The target is a glyoxalase/bleomycin resistance/dioxygenase family protein from Zooshikella.

Target sequence: MNQPDFSLHHVALTCRNLEKQQQFYEKLGFNLQRRYSDAHCSIIHMLLGSFCLEMFVFTESASPILEPKPLAQHLKQPGWQHIALKVSDLLAAREWFINEHGLIPSEIQQGRTGIQYFFIQDPEENYVEIIQA

Starting antibody Fv, numbered sequentially along each chain: VH: DVQLQESGPSLVKPSQTLSLTCSVTGDSIRVPSVSWIRKFPGNRLEYMGYVLKSGSSSYNPSLKSRISITRDTSKNQYYLDLNSVTTEDTATYYCANLALYYWGQGTLVTVSA VL: DIVLTQSPATLSVTPGNSVSLSCRASQSIIMLLHWYQQKSHESPRLLIKFASRLESGIPSRFSGSGSGTDFTLSINSVETEDFGMYFCQQRYKQLWTFGGGTKLEIK

The two are predicted to dock like this:
Amino acid sequence: MNQPDFSLHHVALTCRNLEKQQQFYEKLGFNLQRRYSDAHCSIIHMLLGSFCLEMFVFTESASPILEPKPLAQHLKQPGWQHIALKVSDLLAAREWFINEHGLIPSEIQQGRTGIQYFFIQDPEENYVEIIQA
Amino acid sequence: DVQLQESGPSLVKPSQTLSLTCSVTGDSIRVPSVSWIRKFPGNRLEYMGYVLKSGSSSYNPSLKSRISITRDTSKNQYYLDLNSVTTEDTATYYCANLALYYWGQGTLVTVSA
Amino acid sequence: DIVLTQSPATLSVTPGNSVSLSCRASQSIIMLLHWYQQKSHESPRLLIKFASRLESGIPSRFSGSGSGTDFTLSINSVETEDFGMYFCQQRYKQLWTFGGGTKLEIK
Repeated sequence: MNQPDFSLHHVALTCRNLEKQQQFYEKLGFNLQRRYSDAHCSIIHMLLGSFCLEMFVFTESASPILEPKPLAQHLKQPGWQHIALKVSDLLAAREWFINEHGLIPSEIQQGRTGIQYFFIQDPEENYVEIIQA
Repeated sequence: DVQLQESGPSLVKPSQTLSLTCSVTGDSIRVPSVSWIRKFPGNRLEYMGYVLKSGSSSYNPSLKSRISITRDTSKNQYYLDLNSVTTEDTATYYCANLALYYWGQGTLVTVSA
Repeated sequence: DIVLTQSPATLSVTPGNSVSLSCRASQSIIMLLHWYQQKSHESPRLLIKFASRLESGIPSRFSGSGSGTDFTLSINSVETEDFGMYFCQQRYKQLWTFGGGTKLEIK
């Protein structure tokens, strides 16, 4: 029996503010593909090439959001960690975030696999990794 | 184009608070976050701190808790407050964008009795 | 804190000659170093980004080199408009820090 023809469709996250999330990822080159709303939730799909990011907001919030952890502590916690976006010029990309978005990226590091990278945070304080191909 | 301009008193007495305003005009969307820098009489530059678009601030440890950097986005103005000044705080004060690509003209502040 | 040490503190040169200015970091900053020029009565002006990338509008007689901890700004055939202060600044880690400066003056 042949393996099913799996292919990537999306990665999802839950948000408090879809508008801020949409604006942030649009500046990174994502485009709004699809939107849905009902009495219980709102959902958007945002596309960068073939990569789809699905974001939810629910009309009923459960509890206050916990304080975000520093990156080093966050990476040690089991579970899904972050998405990664690649760029051709890591130094220029880091300055672009500083100059054009007025935010402070993490220090540039060289990963155990030899790839240079830095992290930014989206409006929901999720980590997004920027790597050089 | 974008322009940054520092304003405030040119003379402050010791122990008082030094208060400066950075006004951003022109294409202000290009300056979402602001830095403050000062130059001492011996030509040494000191990065004082910043305020981000988010409202978060960070300060040079050498200024400890004497410094506050804040903003009013409705006015495109950014503020520097330095408490308990001494003659050692005599310097030319600059505002700039976070990346330090666009600088104001600078304003000389003398701390003297 | 990342400390940047610039040398020499003062450099006297006859126009037309070439000079090199040194900046040393207390730890590796990879190539995350910018060079600024400040002439009398002016605000600092960015010359070089990332140790070696010349900023638009800056004369080609300026160049930068180095990585890790040792960095150099070179000026070929110094012109009279080049006299003033030169500062290195690290972009590796907040908060930004500046070197102590090198004063370039006429001999």

All structures and binding effects described here are inferred by computation rather than observed.

## Candidate 1

The mutations are heavy Ser33→Thr and light Phe50→Trp. Heavy Ser33 rests against the target's Gly102 and hydrogen-bonds to its backbone, while light Phe50 covers target Leu91, Ala92 and Glu95. This is probably a much worse binder, and the starting antibody remains the working design. No reliable binding mode emerges. Both replacements add bulk, so crowding at either site is plausible.

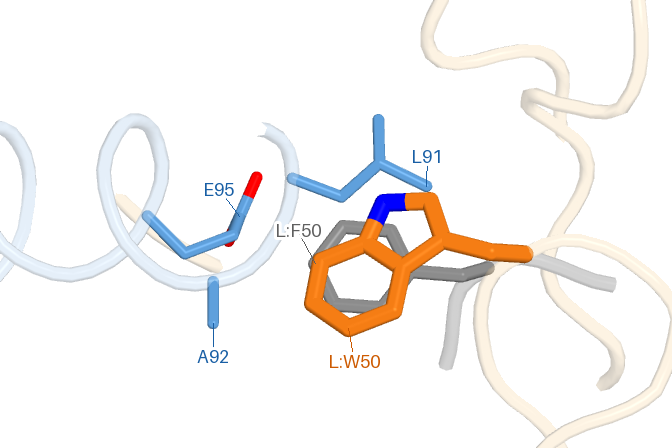
Light Phe50→Trp beside target Leu91, Ala92 and Glu95, with the old side chain in gray, the new one in orange and target residues in blue. In every panel, a dashed line is a polar contact in that particular model; some don't hold up in repeat predictions, and the text doesn't count them.

## Candidate 2

Heavy Tyr50→Ser replaces a ring lying against target Ile104. Light Arg91→Asn replaces a residue that salt-bridges to target Glu95 and hydrogen-bonds through its backbone to target Arg94. The substitutions reduce predicted affinity and are dropped. Light Asn91 keeps the backbone bond and hydrogen-bonds to Glu95, but heavy Ser50 makes no lasting contact. Uncovering the hydrophobic Ile104 may be the cost, although either mutation could contribute.

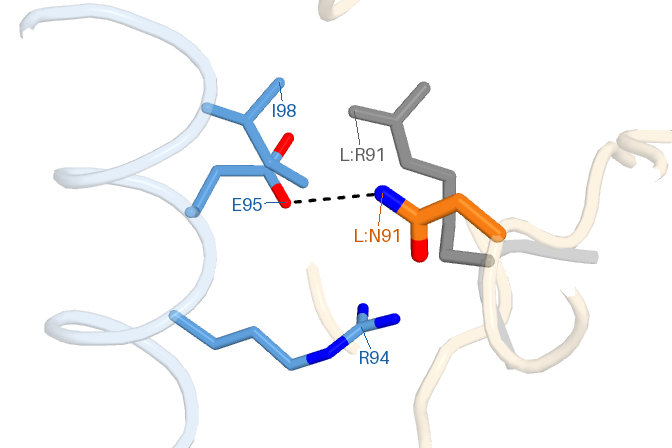
Light Arg91→Asn with target Arg94, Glu95 and Ile98.

## Candidate 3

Light Arg91→Asn now accompanies heavy Ile29→Ser, Lys53→Tyr and Ser56→Lys. Heavy Lys53, in CDR-H2, sits near the like charge of target Lys27, whereas heavy Ile29 and Ser56 have no stable contacts. With these mutations, modelled binding appears enhanced, and this becomes the working design.

Heavy Tyr53 settles against target Gly102 and Leu103. Light Asn91 again hydrogen-bonds to target Glu95, which gains a salt bridge from light Lys49, and light Trp96 reaches target Ile104. Exchanging repulsion for packing plausibly helps, but no mutation can be credited alone.

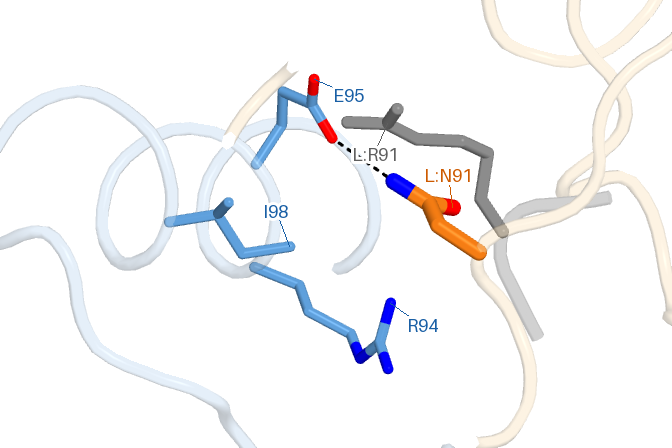
Light Arg91→Asn near target Arg94, Glu95 and Ile98.

## Candidate 4

Heavy Leu98→Phe alters the CDR-H3 residue nestled among target Ile98, Gly102, Leu103 and Ile104. Light Asn91→Gln lengthens the partner of target Arg94 and Glu95. The pair probably makes a far poorer binder and is discarded. The complex cannot be modelled with confidence. A rigid ring may not fit where leucine does, or the longer amide may upset the hydrogen bonding.

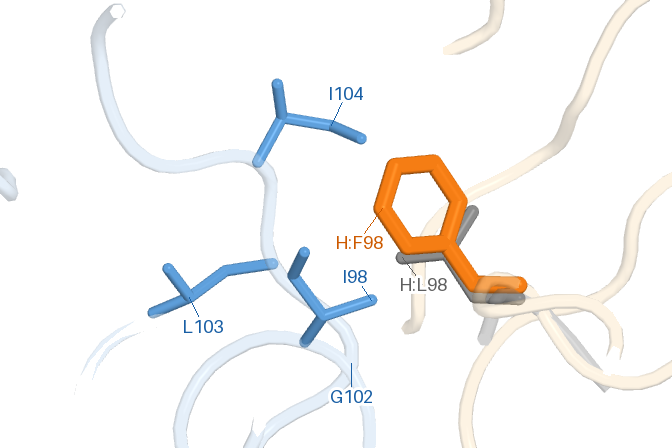
Heavy Leu98→Phe, laid onto the earlier design's pose, with target Ile98, Gly102, Leu103 and Ile104.

## Candidate 5

Heavy Leu52→Thr shortens a side chain touching target Ile104, and heavy Tyr101→Leu removes a ring that lies against target Glu95 and hydrogen-bonds to it. The substitutions are roughly neutral for predicted affinity, so the working design stands. Heavy Thr52 only grazes target Gly102 and Ile104, and heavy Leu101 brushes target Asn99. Heavy Tyr53 gains a backbone hydrogen bond to Gly102, which may offset the losses.

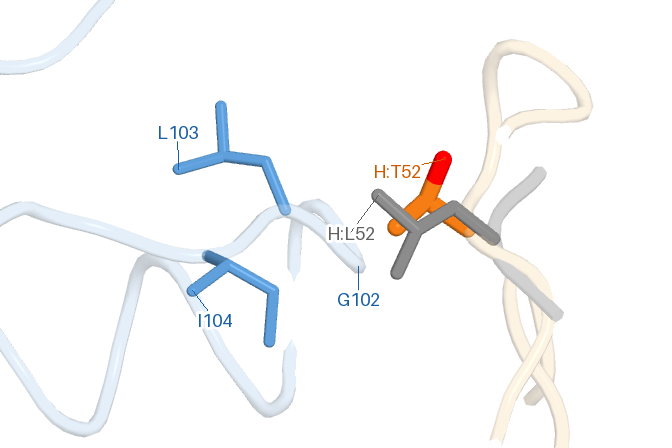
Heavy Leu52→Thr with target Gly102, Leu103 and Ile104.

## Candidate 6

Heavy Ser33→Ala removes the CDR-H1 hydroxyl bonded to the backbone of target Gly102. Light Met31→Gln changes a residue in marginal contact with target Leu91. In their presence, computed binding appears stronger, and both enter the working design.

Heavy Ala33 still rests on Gly102, whose backbone now pairs with that of heavy Tyr53, while light Gln31 remains marginal. Glycine has no side chain, so a small neighbor may let the two backbones approach, though the mutations are not tested separately.

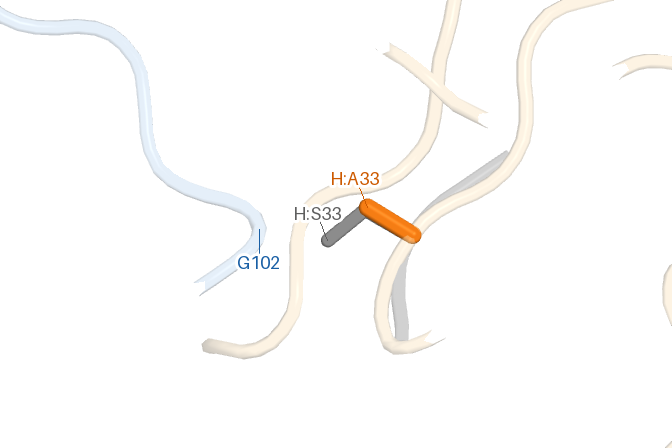
Heavy Ser33→Ala beside target Gly102.

## Candidate 7

The mutations are heavy Arg30→Gly and Pro32→Leu with light Leu32→Arg and Arg53→Tyr. Heavy Arg30 and light Arg53 form salt bridges with target Glu100 and Asp89, respectively. Heavy Pro32 contacts target His101 and Gly102, and light Leu32 meets target Leu91. The result is probably a much weaker binder and is not kept. It yields no dependable pose, and with charge, packing and loop flexibility all altered, the cause cannot be assigned.

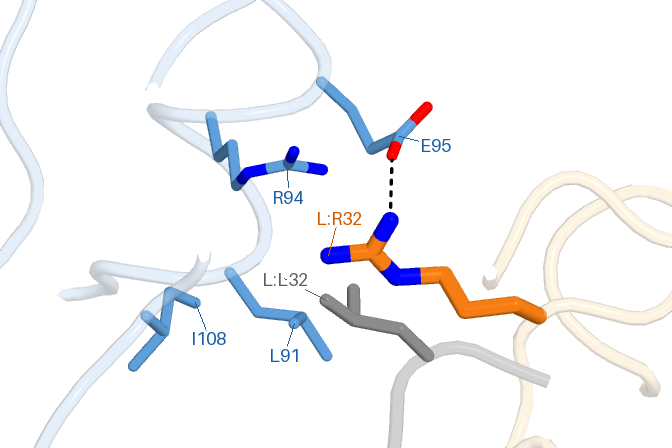
Light Leu32→Arg with target Leu91, Arg94, Glu95 and Ile108.

## Candidate 8

Heavy Arg30→Lys changes the salt-bridge partner of target Glu100, and heavy Ser54→Asn changes a residue with no steady hold on the target. The substitutions enhance predicted affinity and are carried forward. Heavy Lys30 loses the bridge and only skims target Asn99, while heavy Asn54 stays unengaged. These contacts do not explain the gain, but they suggest that the bridge is dispensable.

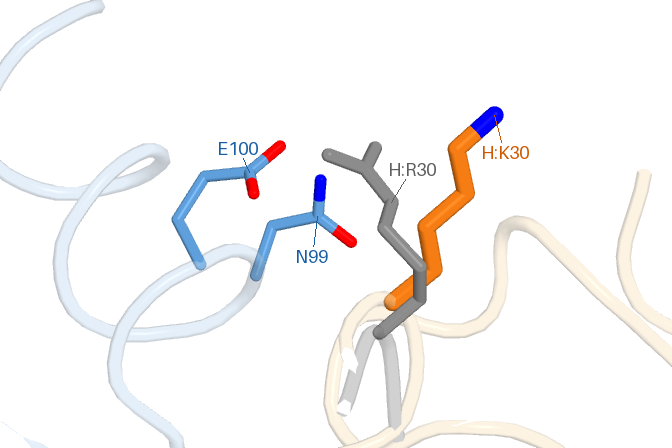
Heavy Arg30→Lys near target Asn99 and Glu100.

## Candidate 9

Heavy Ala99→Arg enlarges a CDR-H3 residue tucked against target Ile98 and Asn99. Light Arg53→Lys alters the partner of target Asp89. With both present, modelled binding appears greatly diminished, and neither is retained.

Heavy Arg99 bridges to target Glu95 but also approaches the positive target Arg94. Heavy Tyr101 loses Glu95, heavy Leu98 loses target Leu103, and light Lys53 fails to hold Asp89. The new salt bridge seems a poor exchange for the interactions lost.

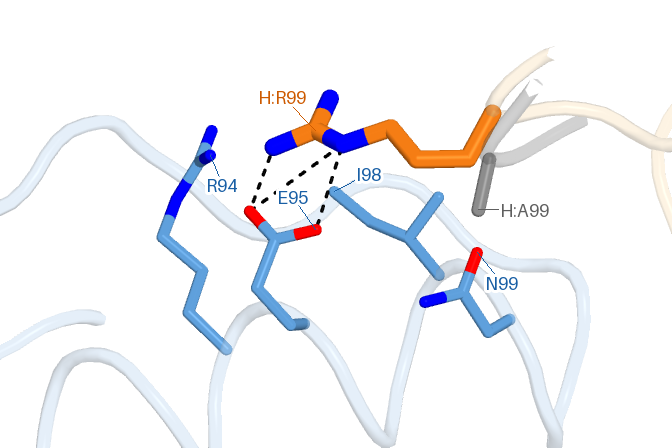
Heavy Ala99→Arg with target Arg94, Glu95, Ile98 and Asn99.

## Candidate 10

Light Leu32→Arg and Phe50→Ser replace two hydrophobic neighbors of target Leu91, the phenylalanine also covering target Ala92 and Glu95. This is probably a far worse binder, leaving the working design unchanged.

Light Arg32 bridges to target Glu107 but presses against the like-charged target Arg94, and light Ser50 hydrogen-bonds to Glu95. Neither covers Leu91, and light Ile30 loses target Ile108. The added polar contacts apparently cannot repay the repulsion and lost packing.

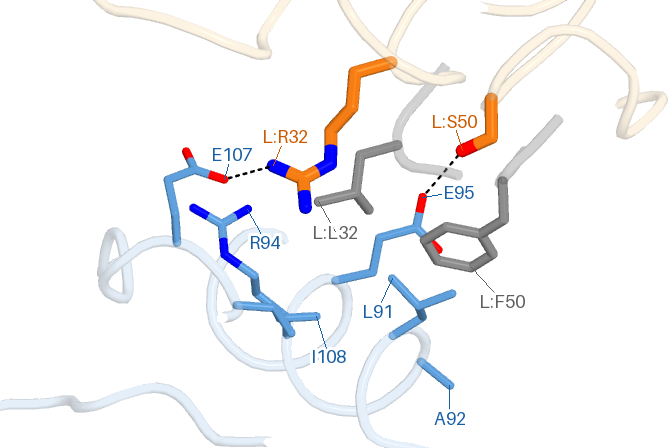
Light Leu32→Arg and Phe50→Ser with target Leu91, Ala92, Arg94, Glu95, Glu107 and Ile108.

## Candidate 11

Heavy Lys30→Val changes a residue that skims target Asn99, and light Phe50→Asn removes the CDR-L2 ring from target Leu91, Ala92 and Glu95. The substitutions leave predicted affinity about the same and are not adopted. Both new residues touch their predecessors' partners faintly, and light Leu32 gains contact with target Arg94. The ring therefore seems replaceable, at least while light Leu32 remains.

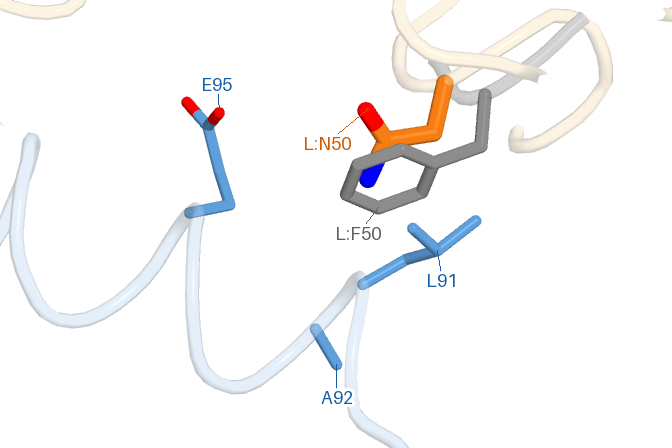
Light Phe50→Asn beside target Leu91, Ala92 and Glu95.

## Candidate 12

Heavy Leu98→Ala trims the side chain spanning target Ile98, Gly102, Leu103 and Ile104. Heavy Tyr101→Glu replaces a residue that hydrogen-bonds to target Glu95 and leans on target Asn99. In their presence, computed binding appears sharply diminished, and they are set aside.

Heavy Ala98 retains only a slight touch on Ile98. Heavy Glu101 hydrogen-bonds to Asn99 but brings negative charge close to Glu95. Since leucine is tolerated at heavy 101 in candidate 5, repulsion and the vacated hydrophobic site are likelier causes than the missing tyrosine.

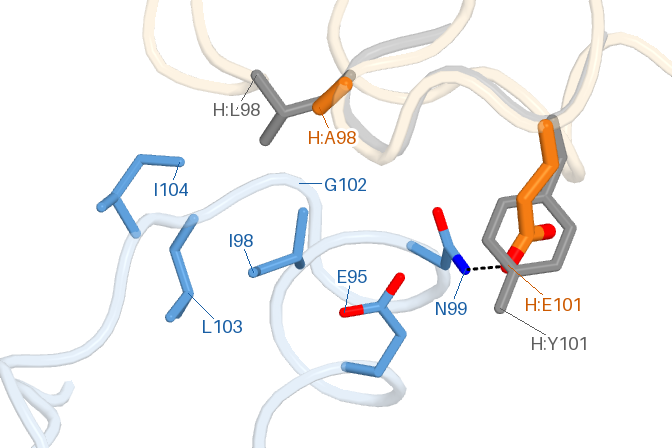
Heavy Leu98→Ala and Tyr101→Glu with target Glu95, Ile98, Asn99, Gly102, Leu103 and Ile104.

## Candidate 13

Heavy Ala33→Asn and Asn97→Glu are combined with light Leu32→Pro and Lys49→Pro. The original residues respectively touch target Gly102, hydrogen-bond to target Asn99, contact target Leu91 and salt-bridge to target Glu95. The combination probably binds much more weakly and is rejected. No credible pose is found. The prolines could distort CDR-L1 and the light framework, while the larger heavy-chain residues could crowd the interface.

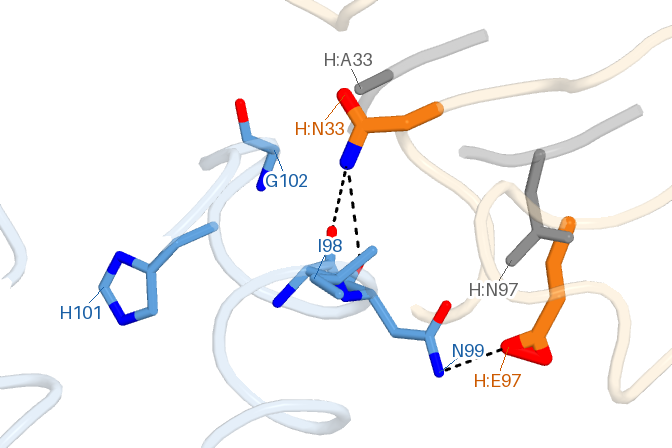
Heavy Ala33→Asn and Asn97→Glu with target Ile98, Asn99, His101 and Gly102.

## Candidate 14

Heavy Leu98→Met puts an unbranched side chain at the site formed by target Ile98 and Gly102 through Ile104. Light Asn91→His changes the partner of target Arg94 and Glu95. The substitutions greatly reduce predicted affinity, and the working design is kept.

Light His91 preserves the hydrogen bonds, but heavy Met98 reaches only Ile98 and Ile104. Heavy Tyr53 loses its packing against Gly102, and heavy Ala99 loses target Ile98 and Asn99. Leucine's shape may matter beyond its hydrophobicity, although histidine's bulk could also shift the fit.

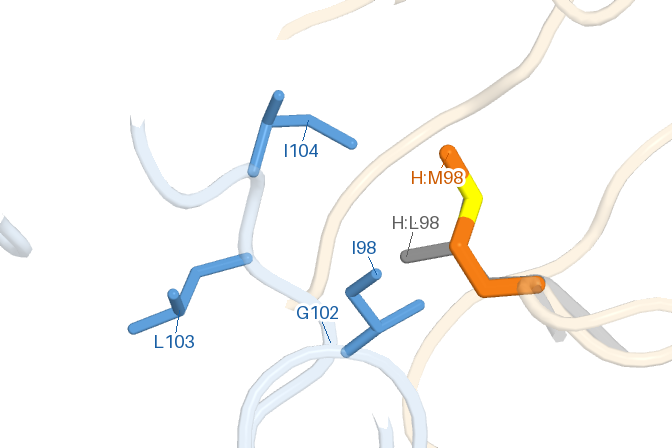
Heavy Leu98→Met with target Ile98, Gly102, Leu103 and Ile104.

## Candidate 15

The mutations are heavy Tyr50→Phe and Tyr53→Phe with light Phe50→Tyr and Lys93→Tyr. Heavy Tyr50 touches target Ile104, and heavy Tyr53 lies along target His101 to Leu103. Light Phe50 covers target Leu91, Ala92 and Glu95, while light Lys93 meets target Glu107. With these changes, modelled binding appears much reduced, and none is kept.

Heavy Phe50 and light Tyr93 keep their partners, but heavy Phe53 loses His101. Light Tyr50 hydrogen-bonds to target Arg94 and Glu95, while light Asn91 loses its bond to Glu95 and light Tyr92 its backbone bond to Arg94. The added hydroxyl may disrupt an established network, though its effect is not isolated.

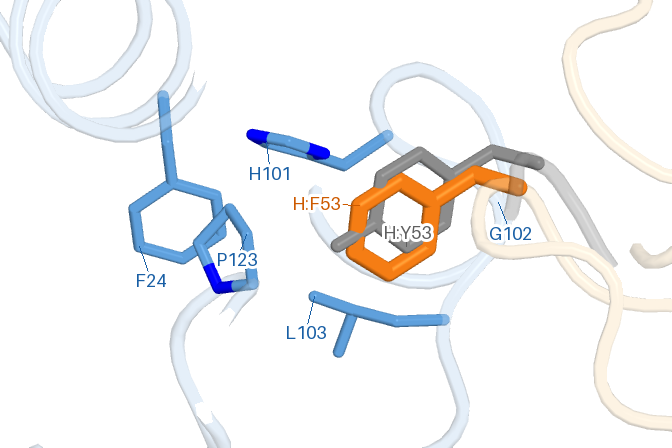
Heavy Tyr53→Phe with target Phe24, His101, Gly102, Leu103 and Pro123.

## What the predictions favor

The best design is candidate 8: VH: DVQLQESGPSLVKPSQTLSLTCSVTGDSSKVPAVSWIRKFPGNRLEYMGYVLYNGKSSYNPSLKSRISITRDTSKNQYYLDLNSVTTEDTATYYCANLALYYWGQGTLVTVSA VL: DIVLTQSPATLSVTPGNSVSLSCRASQSIIQLLHWYQQKSHESPRLLIKFASRLESGIPSRFSGSGSGTDFTLSINSVETEDFGMYFCQQNYKQLWTFGGGTKLEIK

It carries heavy Ile29→Ser, Arg30→Lys, Ser33→Ala, Lys53→Tyr, Ser54→Asn and Ser56→Lys, with light Met31→Gln and Arg91→Asn. It is predicted to bind far better than the starting antibody, through a confidently modelled interface in which heavy Lys56 also bridges to target Glu125.

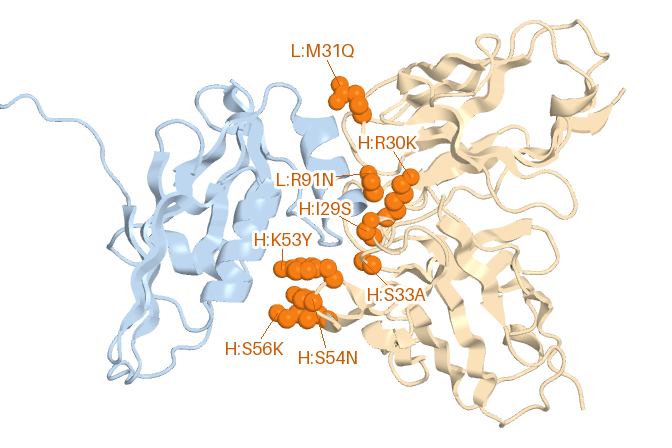
The final complex, with the target in pale blue, the binder in pale orange and side chains that differ from the start as orange spheres.

The predictions favor a close, largely hydrophobic fit around target Ile98 and the Gly102 to Ile104 loop. Leucine suits heavy 98, where every replacement belongs to a much poorer candidate, though always with another mutation. Alanine suits heavy 33 and 99, and tyrosine suits heavy 50 and 53.

Along the target's helix, they favor leucine at light 32 against Leu91 and a compact asparagine at light 91 beside Arg94 and Glu95. Positive residues at light 49 and 53 complement target Glu95 and Asp89. Heavy 30, 52 and 101 and light 50 tolerate some neutral, smaller replacements.

The features to avoid are extra bulk at heavy 33 and 99, enlarged rings at light 50, arginine beside target Arg94 and an acid beside target Glu95. Against this target, a new salt bridge or hydrogen bond is not expected to repay the loss of well-fitted packing.